Q: The target is the protein with UniProt accession Q9YBD5: MEGEGLLVRKIRSGVVIDHIPPGRAFTMLKALGLLPPRGYRWRIAVVINAESSKLGRKDILKIEGYKPRQRDLEVLGIIAPGATFNVIEDYKVVEKVKLKLPEESQGVLRCPNPTCITRKEREKAVSKMVLVSQDPPAYRCVYCGTTVMGDEIHDLISP

The starting nanobody, numbered sequentially along its chain, is: EVQLVESGGGVVQPGGSLRLSCAASGFYFSNSAMSWVRQAPGKGPEWVSSIHSHSGRTFYADSVKGRFTISRDNSKNTLYLQMNSLRPEDTALYYCAKDFYSWEKHDWSSQGTLVTVSS

In silico complex, binder last:
């Protein structure tokens, strides 16, 4: 990101997510609960379809003042594996994480099969989805065997 | 604000057909999975069908599989439920819901559309 007025300014503190596959920045905001009106507590900058030497095109997300939970990192890894998650303090990157598909997800990805034991309130079973393919991304429910892949996975993120 | 408006209900004889529509606004419809849910008088909500946002892959309750077809038109922000071979036990107030999981809460404050199957 370059000078003021052309693109988004550097942030003093918060999070910068770079190398997001194009078209996924808003999916991230939705999944993190940061879309308006709830997201108005943070100053958020979104760059759509920027040039990228590594991806050809990318999205960039900057969230000033945001302190991610561990669940947030899992959610982001599901949406944009390979993206770079930067924690910023005093205009400096103090932590850098390469987002990746989790090998398993408990309680974050819900099984889409409504007859699954994990969808029955009285059974109190927590969803467990296991990664069965990286490319395309695919997860399988350990209880009923339902498999989902690609962008379908994003529909299954629990709030 | 999210708005979901159901229509297309009515009274039909057993074996008949109806097509329900759900007009959506106030959210990014093309990026959201959608569901149909029904509630018979005096009973709790029952999930009927869901459809993924982009792939269009569909899921159905066993009670309606083979008789109902969910579909969506992202260019019109509209969700559909084609109901064939209707039975008296399909009588209910039908709602559309955002996402796979939002129907489990009080997120369907809309009026729904009433389907009555009786001879």
């Amino acid at each position: 990101m370059e000078g003021e007025g052309l693109l988004v300014r550097k942030i003093r503190s918060g999070v910068v997510i770079d190398h997001i596959p194009p078209g996924r920045a808003f999916t991230m905001l939705k999944a993190l609960g940061l879309l308006p009106p709830r997201g108005y507590r943070w100053r958020i900058a979104v760059v759509i379809n920027a040039e990228s030497s590594k991806l050809g095109r990318k999205d960039i997300l900057k969230i000033e003042g945001y302190k991610p939970r561990q669940r947030d990192l899992e959610v982001l890894g599901i949406i944009a594996p390979g993206a770079t998650f930067n924690v910023i303090e005093d205009y400096k990157v103090v932590e850098k994480v390469k987002l990746k598909l989790p090998e398993e997800s408990q309680g974050v990805l819900r099984c889409p099969n409504p007859t699954c034991i994990t969808r029955k309130e009285r059974e109190k079973a927590v969803s467990k989805m296991v990664l069965v393919s990286q490319d395309p991304p695919a997860y399988r429910c350990v209880y009923c065997g339902t498999t989902v892949m690609g962008d379908e996975i994003h529909d299954l993120i629990s709030p | 604000e999210v708005q979901l408006v159901e229509s297309g209900g009515g009274v039909v004889q057993p074996g008949g057909s109806l097509r329900l529509s759900c007009a959506a606004s106030g959210f990014y419809f093309s990026n959201s999975a959608m569901s149909w849910v029904r509630q018979a008088p005096g009973k709790g909500p029952e999930w009927v069908s869901s459809i993924h946002s982009h792939s269009g892959r569909t899921f159905y309750a066993d009670s309606v599989k083979g008789r109902f077809t969910i579909s969506r038109d992202n260019s019109k922000n509209t969700l559909y439920l084609q109901m064939n071979s209707l039975r008296p036990e399909d009588t209910a107030l039908y709602y559309c819901a955002k996402d796979f999981y939002s129907w489990e809460k009080h997120d369907w404050s809309s009026q729904g559309t009433l389907v009555t199957v009786s001879s």

A: Every structure and outcome here comes from comparing computed models, and none is measured.

Q: What does S32D+E104K do? Binder S32 hydrogen-bonds to target K30, and binder E104 forms salt bridges with target R110 and R119.

A: Predicted binding is about the same, so the start remains the current lead. D32 makes a salt bridge with K30, while K104 finds no steady partner. The gain and loss may cancel.

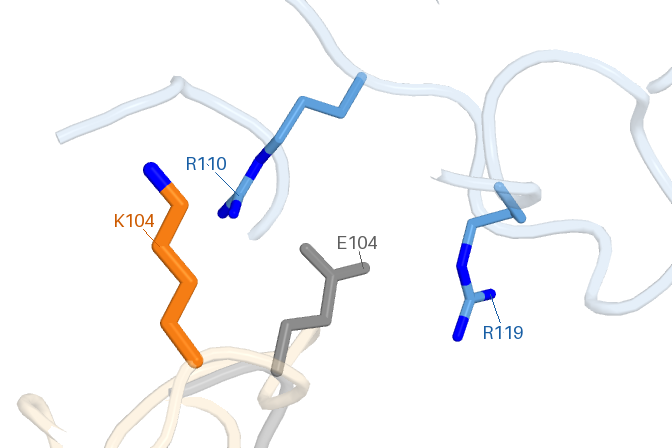
E104K is shown near target R110 and R119, with the old side chain gray, the new one orange and target residues blue. Dashes in these pictures mark polar contacts in a single prediction; the text follows the consensus of the predictions, so the two can differ.

Q: How about N31M+S53D? The backbone of binder N31 hydrogen-bonds to target K30, and binder S53 bonds to target D155 through both backbone and side chain.

A: The pair is predicted to weaken binding greatly, leaving no reliable pose. An aspartate beside D155 would probably repel it, though neither mutation is tested alone.

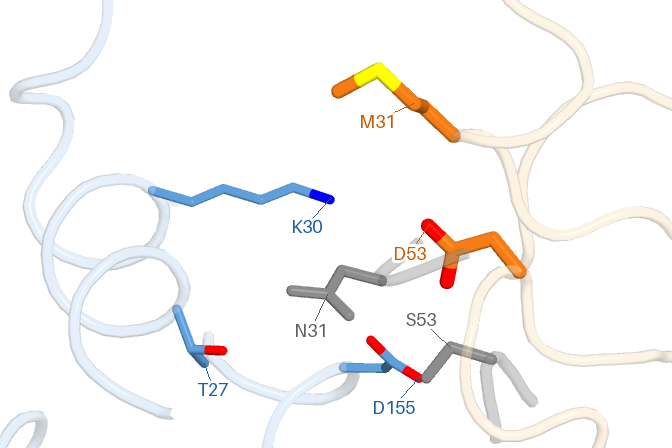
N31M+S53D is shown with target T27, K30 and D155.

Q: And N31E+S53R, replacing the same partners of target K30 and D155?

A: This too is predicted to weaken binding sharply, and the nanobody's placement becomes uncertain. With both charges faring poorly, position 53 may need serine's small size, but the mutations at 31 could also be responsible.

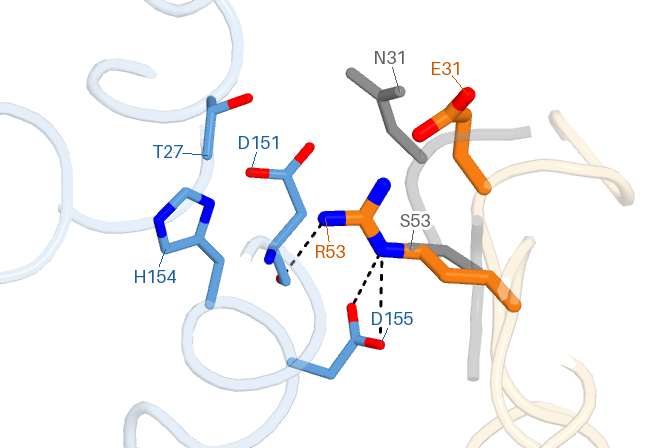
N31E+S53R is shown with target T27, D151, H154 and D155.

Q: What about N31Q+F59M? Binder N31 has its backbone bond to target K30, and binder F59 rests against target P112.

A: This design is predicted to strengthen binding and becomes the current lead. M59 keeps the P112 contact, while Q31 only grazes target T27 and D155. Binder H54 now meets target D151, and binder S32 loses its bond to K30. The interface may settle differently, but neither mutation can take the credit alone.

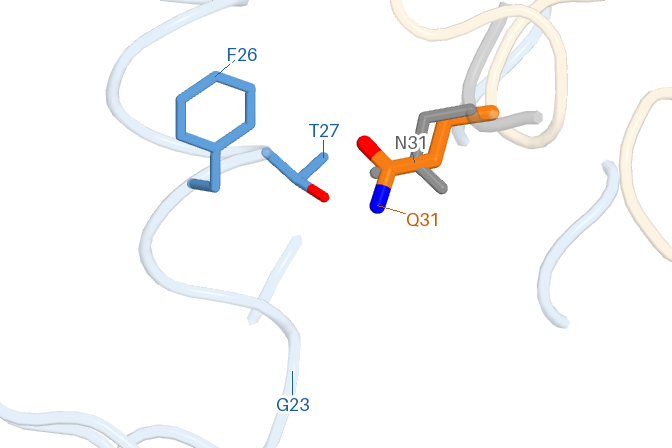
N31Q is shown with target G23, F26 and T27.

Q: Binder S32 now just brushes target D155. What happens with S32M?

A: Binding is predicted to weaken greatly, with no dependable pose to inspect. A longer, nonpolar side chain may suit the charged surroundings of target K30 and D155 poorly.

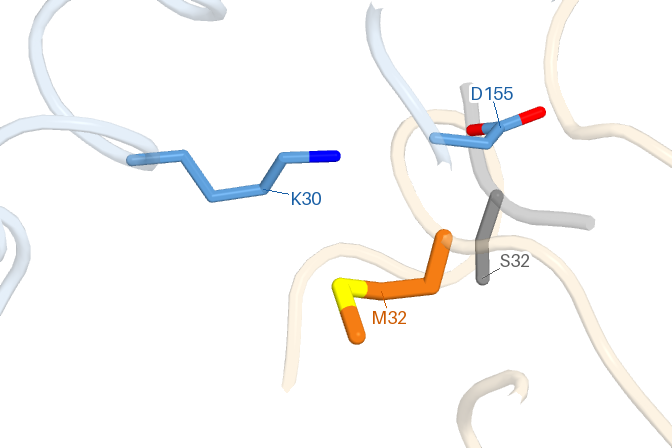
S32M is shown with target K30 and D155.

Q: What of Q31N+H54P? Binder Q31 lightly touches target T27 and D155, and binder H54 lies against target D151.

A: The prediction is for much weaker binding, and the docking is unresolved. Proline could distort the loop carrying binder S53 and S55, though its effect cannot be separated from the return to asparagine.

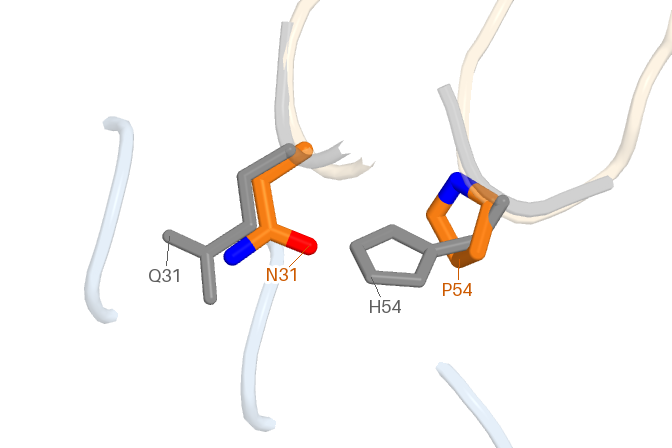
Q31N+H54P is shown with the old binder laid onto the new pose and no target residue close enough to draw.

Q: And Q31N+E104M? Besides Q31's light contacts, this involves binder E104's salt bridge with target R119.

A: It is also predicted to weaken binding severely, without a trustworthy pose. Losing the charge pair is a plausible cause, but Q31N appears in both of these designs and may contribute.

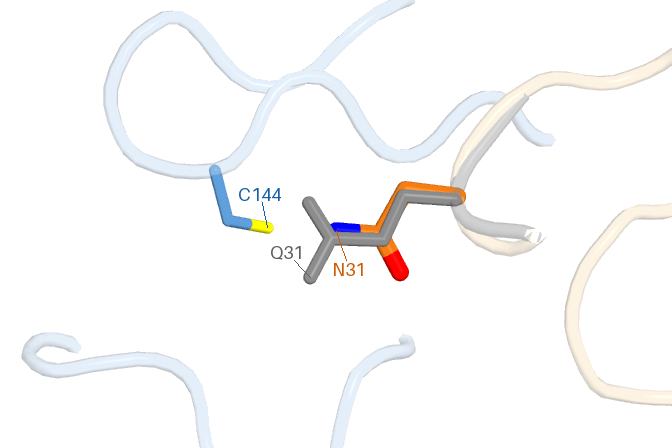
Q31N is shown near target C144, with the old binder laid onto the new pose.

Q: Returning to binder S32, which skims target D155, what does S32E do?

A: It is predicted to strengthen binding and joins N31Q+F59M in the current lead. E32 lies against target K30 and forms a salt bridge with it. Since the similarly long methionine fares badly, the negative charge probably matters. Aspartate makes this bridge too, but its accompanying E104K may mask a benefit.

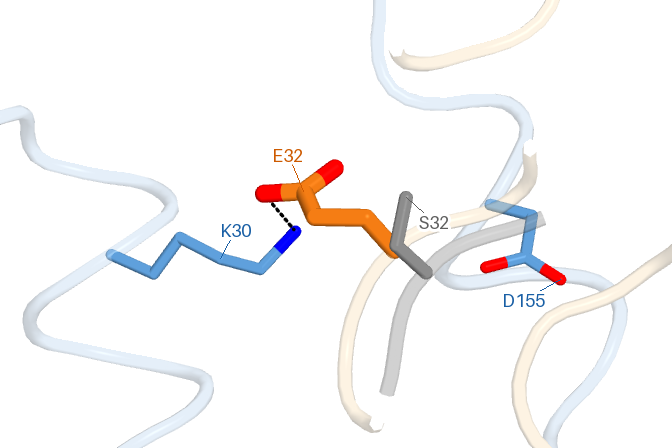
S32E is shown with target K30 and D155.

Q: In this lead, binder E104 pairs with both target R110 and R119. What about E104D?

A: A large weakening of binding is predicted. D104 hardly reaches R119, and both salt bridges disappear. Binder R57 also loses its bond to the backbone of target T147, although binder Y28 gains contact with target F26, and Q31 with F26 and K30. Aspartate keeps the charge but is one carbon shorter, so reach appears important.

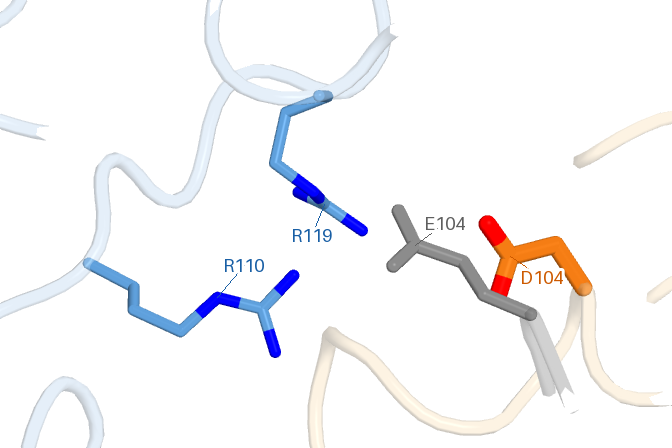
E104D is shown with target R110 and R119.

Q: Binder H52 sits against target E152 and hydrogen-bonds to target D155. How does H52I fare?

A: It is predicted to weaken binding drastically, and no convincing pose emerges. Isoleucine's side chain cannot hydrogen-bond, and its branched shape may fit badly where a flat ring sits.

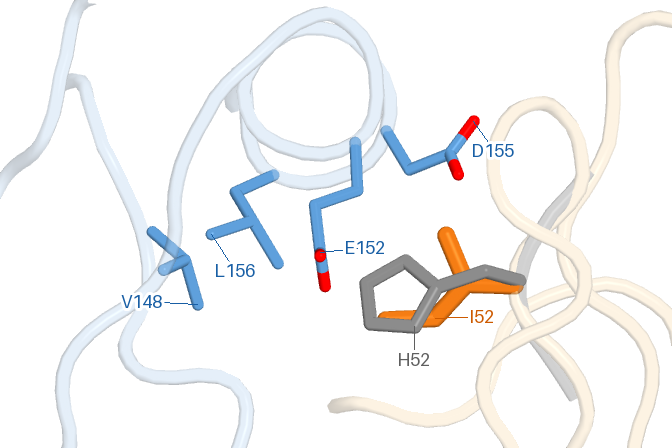
H52I is shown with target V148, E152, D155 and L156.

Q: And H52Y, replacing that same histidine beside target E152 and D155?

A: Binding is predicted to strengthen, so H52Y enters the current lead. Y52 nestles against target V148, E152 and D155, while binder Y28 and Q31 gain contact with target F26. Histidine's hydrogen bond is gone, which suggests that a flat ring's broad packing matters more here than that bond.

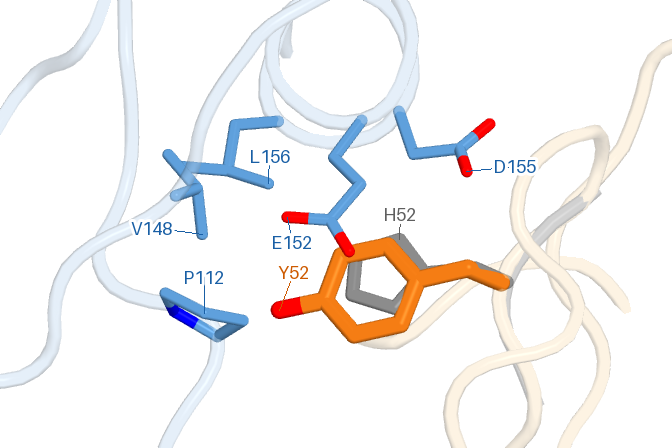
H52Y is shown with target P112, V148, E152, D155 and L156.

Q: Binder Y28 now leans on target F26 and L35. What does Y28L change?

A: Predicted binding is essentially unchanged, and the current lead keeps tyrosine. L28 touches only F26, while binder Q31 loses F26 and binder F100 loses target L156. A smaller hydrophobic side chain seems adequate at this patch.

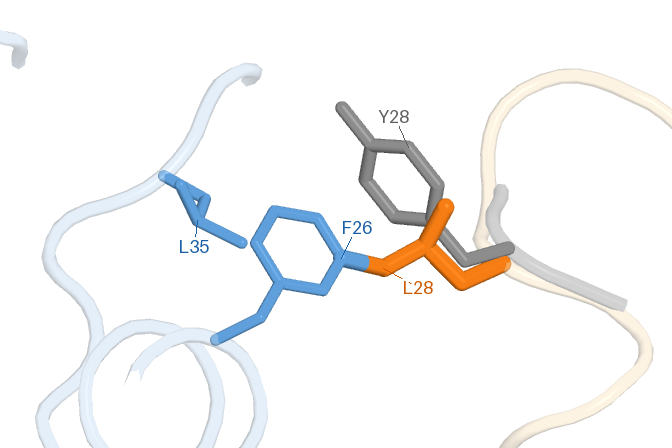
Y28L is shown with target F26 and L35.

Q: What about H54R, where the binder's histidine rests on target D151?

A: Modelled binding stays about level, so H54 remains. R54 keeps that contact, adds a salt bridge with D151 and hydrogen-bonds to target T27, while binder K105 pairs with target E121. However, binder Y28 and Q31 lose target F26, and binder Y101 loses target L156. The lost packing may offset the polar gains.

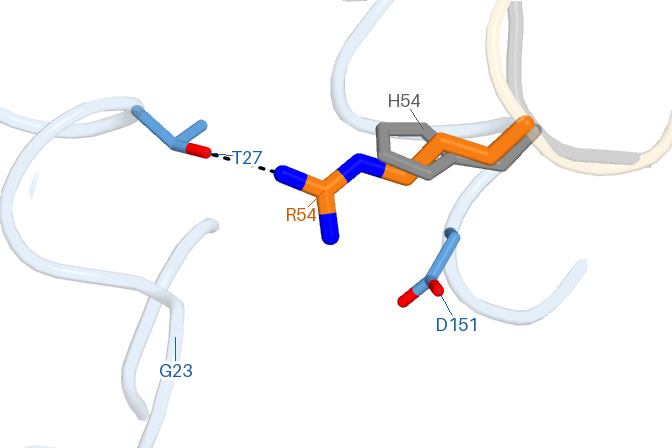
H54R is shown with target G23, T27 and D151.

Q: Binder S55 touches and hydrogen-bonds to target E152. What comes of S55N?

A: Binding is predicted to hold steady, and the mutation is not carried forward. N55 makes the same contacts, probably because either small polar side chain can donate the bond. Elsewhere, binder Y28 loses target L35, binder M59 loses target P112, and binder Q31 loses a backbone bond to target K30. The contacts do not explain why these losses cost so little.

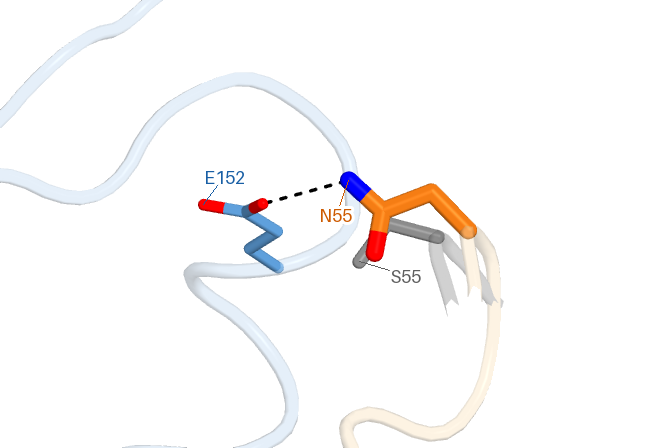
S55N is shown with target E152.

Q: Which design leads the series?

A: The one carrying N31Q+S32E+H52Y+F59M, which has a confidently modelled interface and is predicted to bind far more strongly than the start: EVQLVESGGGVVQPGGSLRLSCAASGFYFSQEAMSWVRQAPGKGPEWVSSIYSHSGRTMYADSVKGRFTISRDNSKNTLYLQMNSLRPEDTALYYCAKDFYSWEKHDWSSQGTLVTVSS

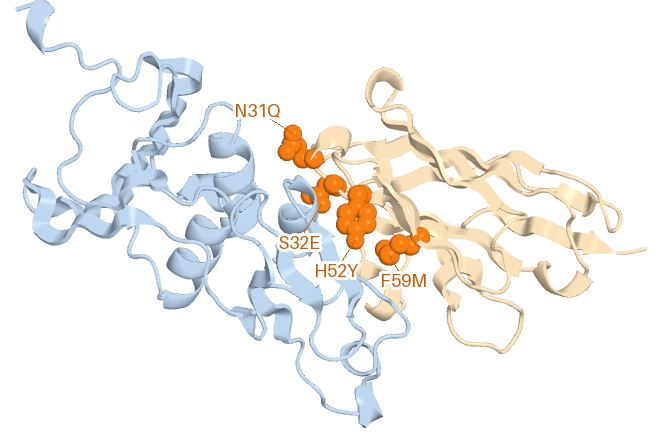
The whole final complex is shown with the target pale blue, the binder pale orange and side chains that differ from the start as orange spheres.

Q: What does this target want from a binder?

A: The predictions favor glutamate at binder position 32, facing target K30, and at 104, reaching target R110 and R119. Along the target helix bearing D151, E152 and D155, they favor a ring at 52, preferably tyrosine, with small hydrogen-bond donors at 53 and 55 and binder R57 pairing with E152. Packing completes the interface: binder Y28 on target F26 and L35, binder W47 and M59 on target P114 and P112 respectively, and binder F100 and Y101 around target L156.

Binder positions 28, 54 and 55 tolerate leucine, arginine and asparagine, respectively. The predictions argue against methionine at 32, isoleucine at 52 and the shorter acid at 104. Charged residues at 53, proline at 54 and methionine at 104 also look unfavorable, though that evidence comes only from paired mutations.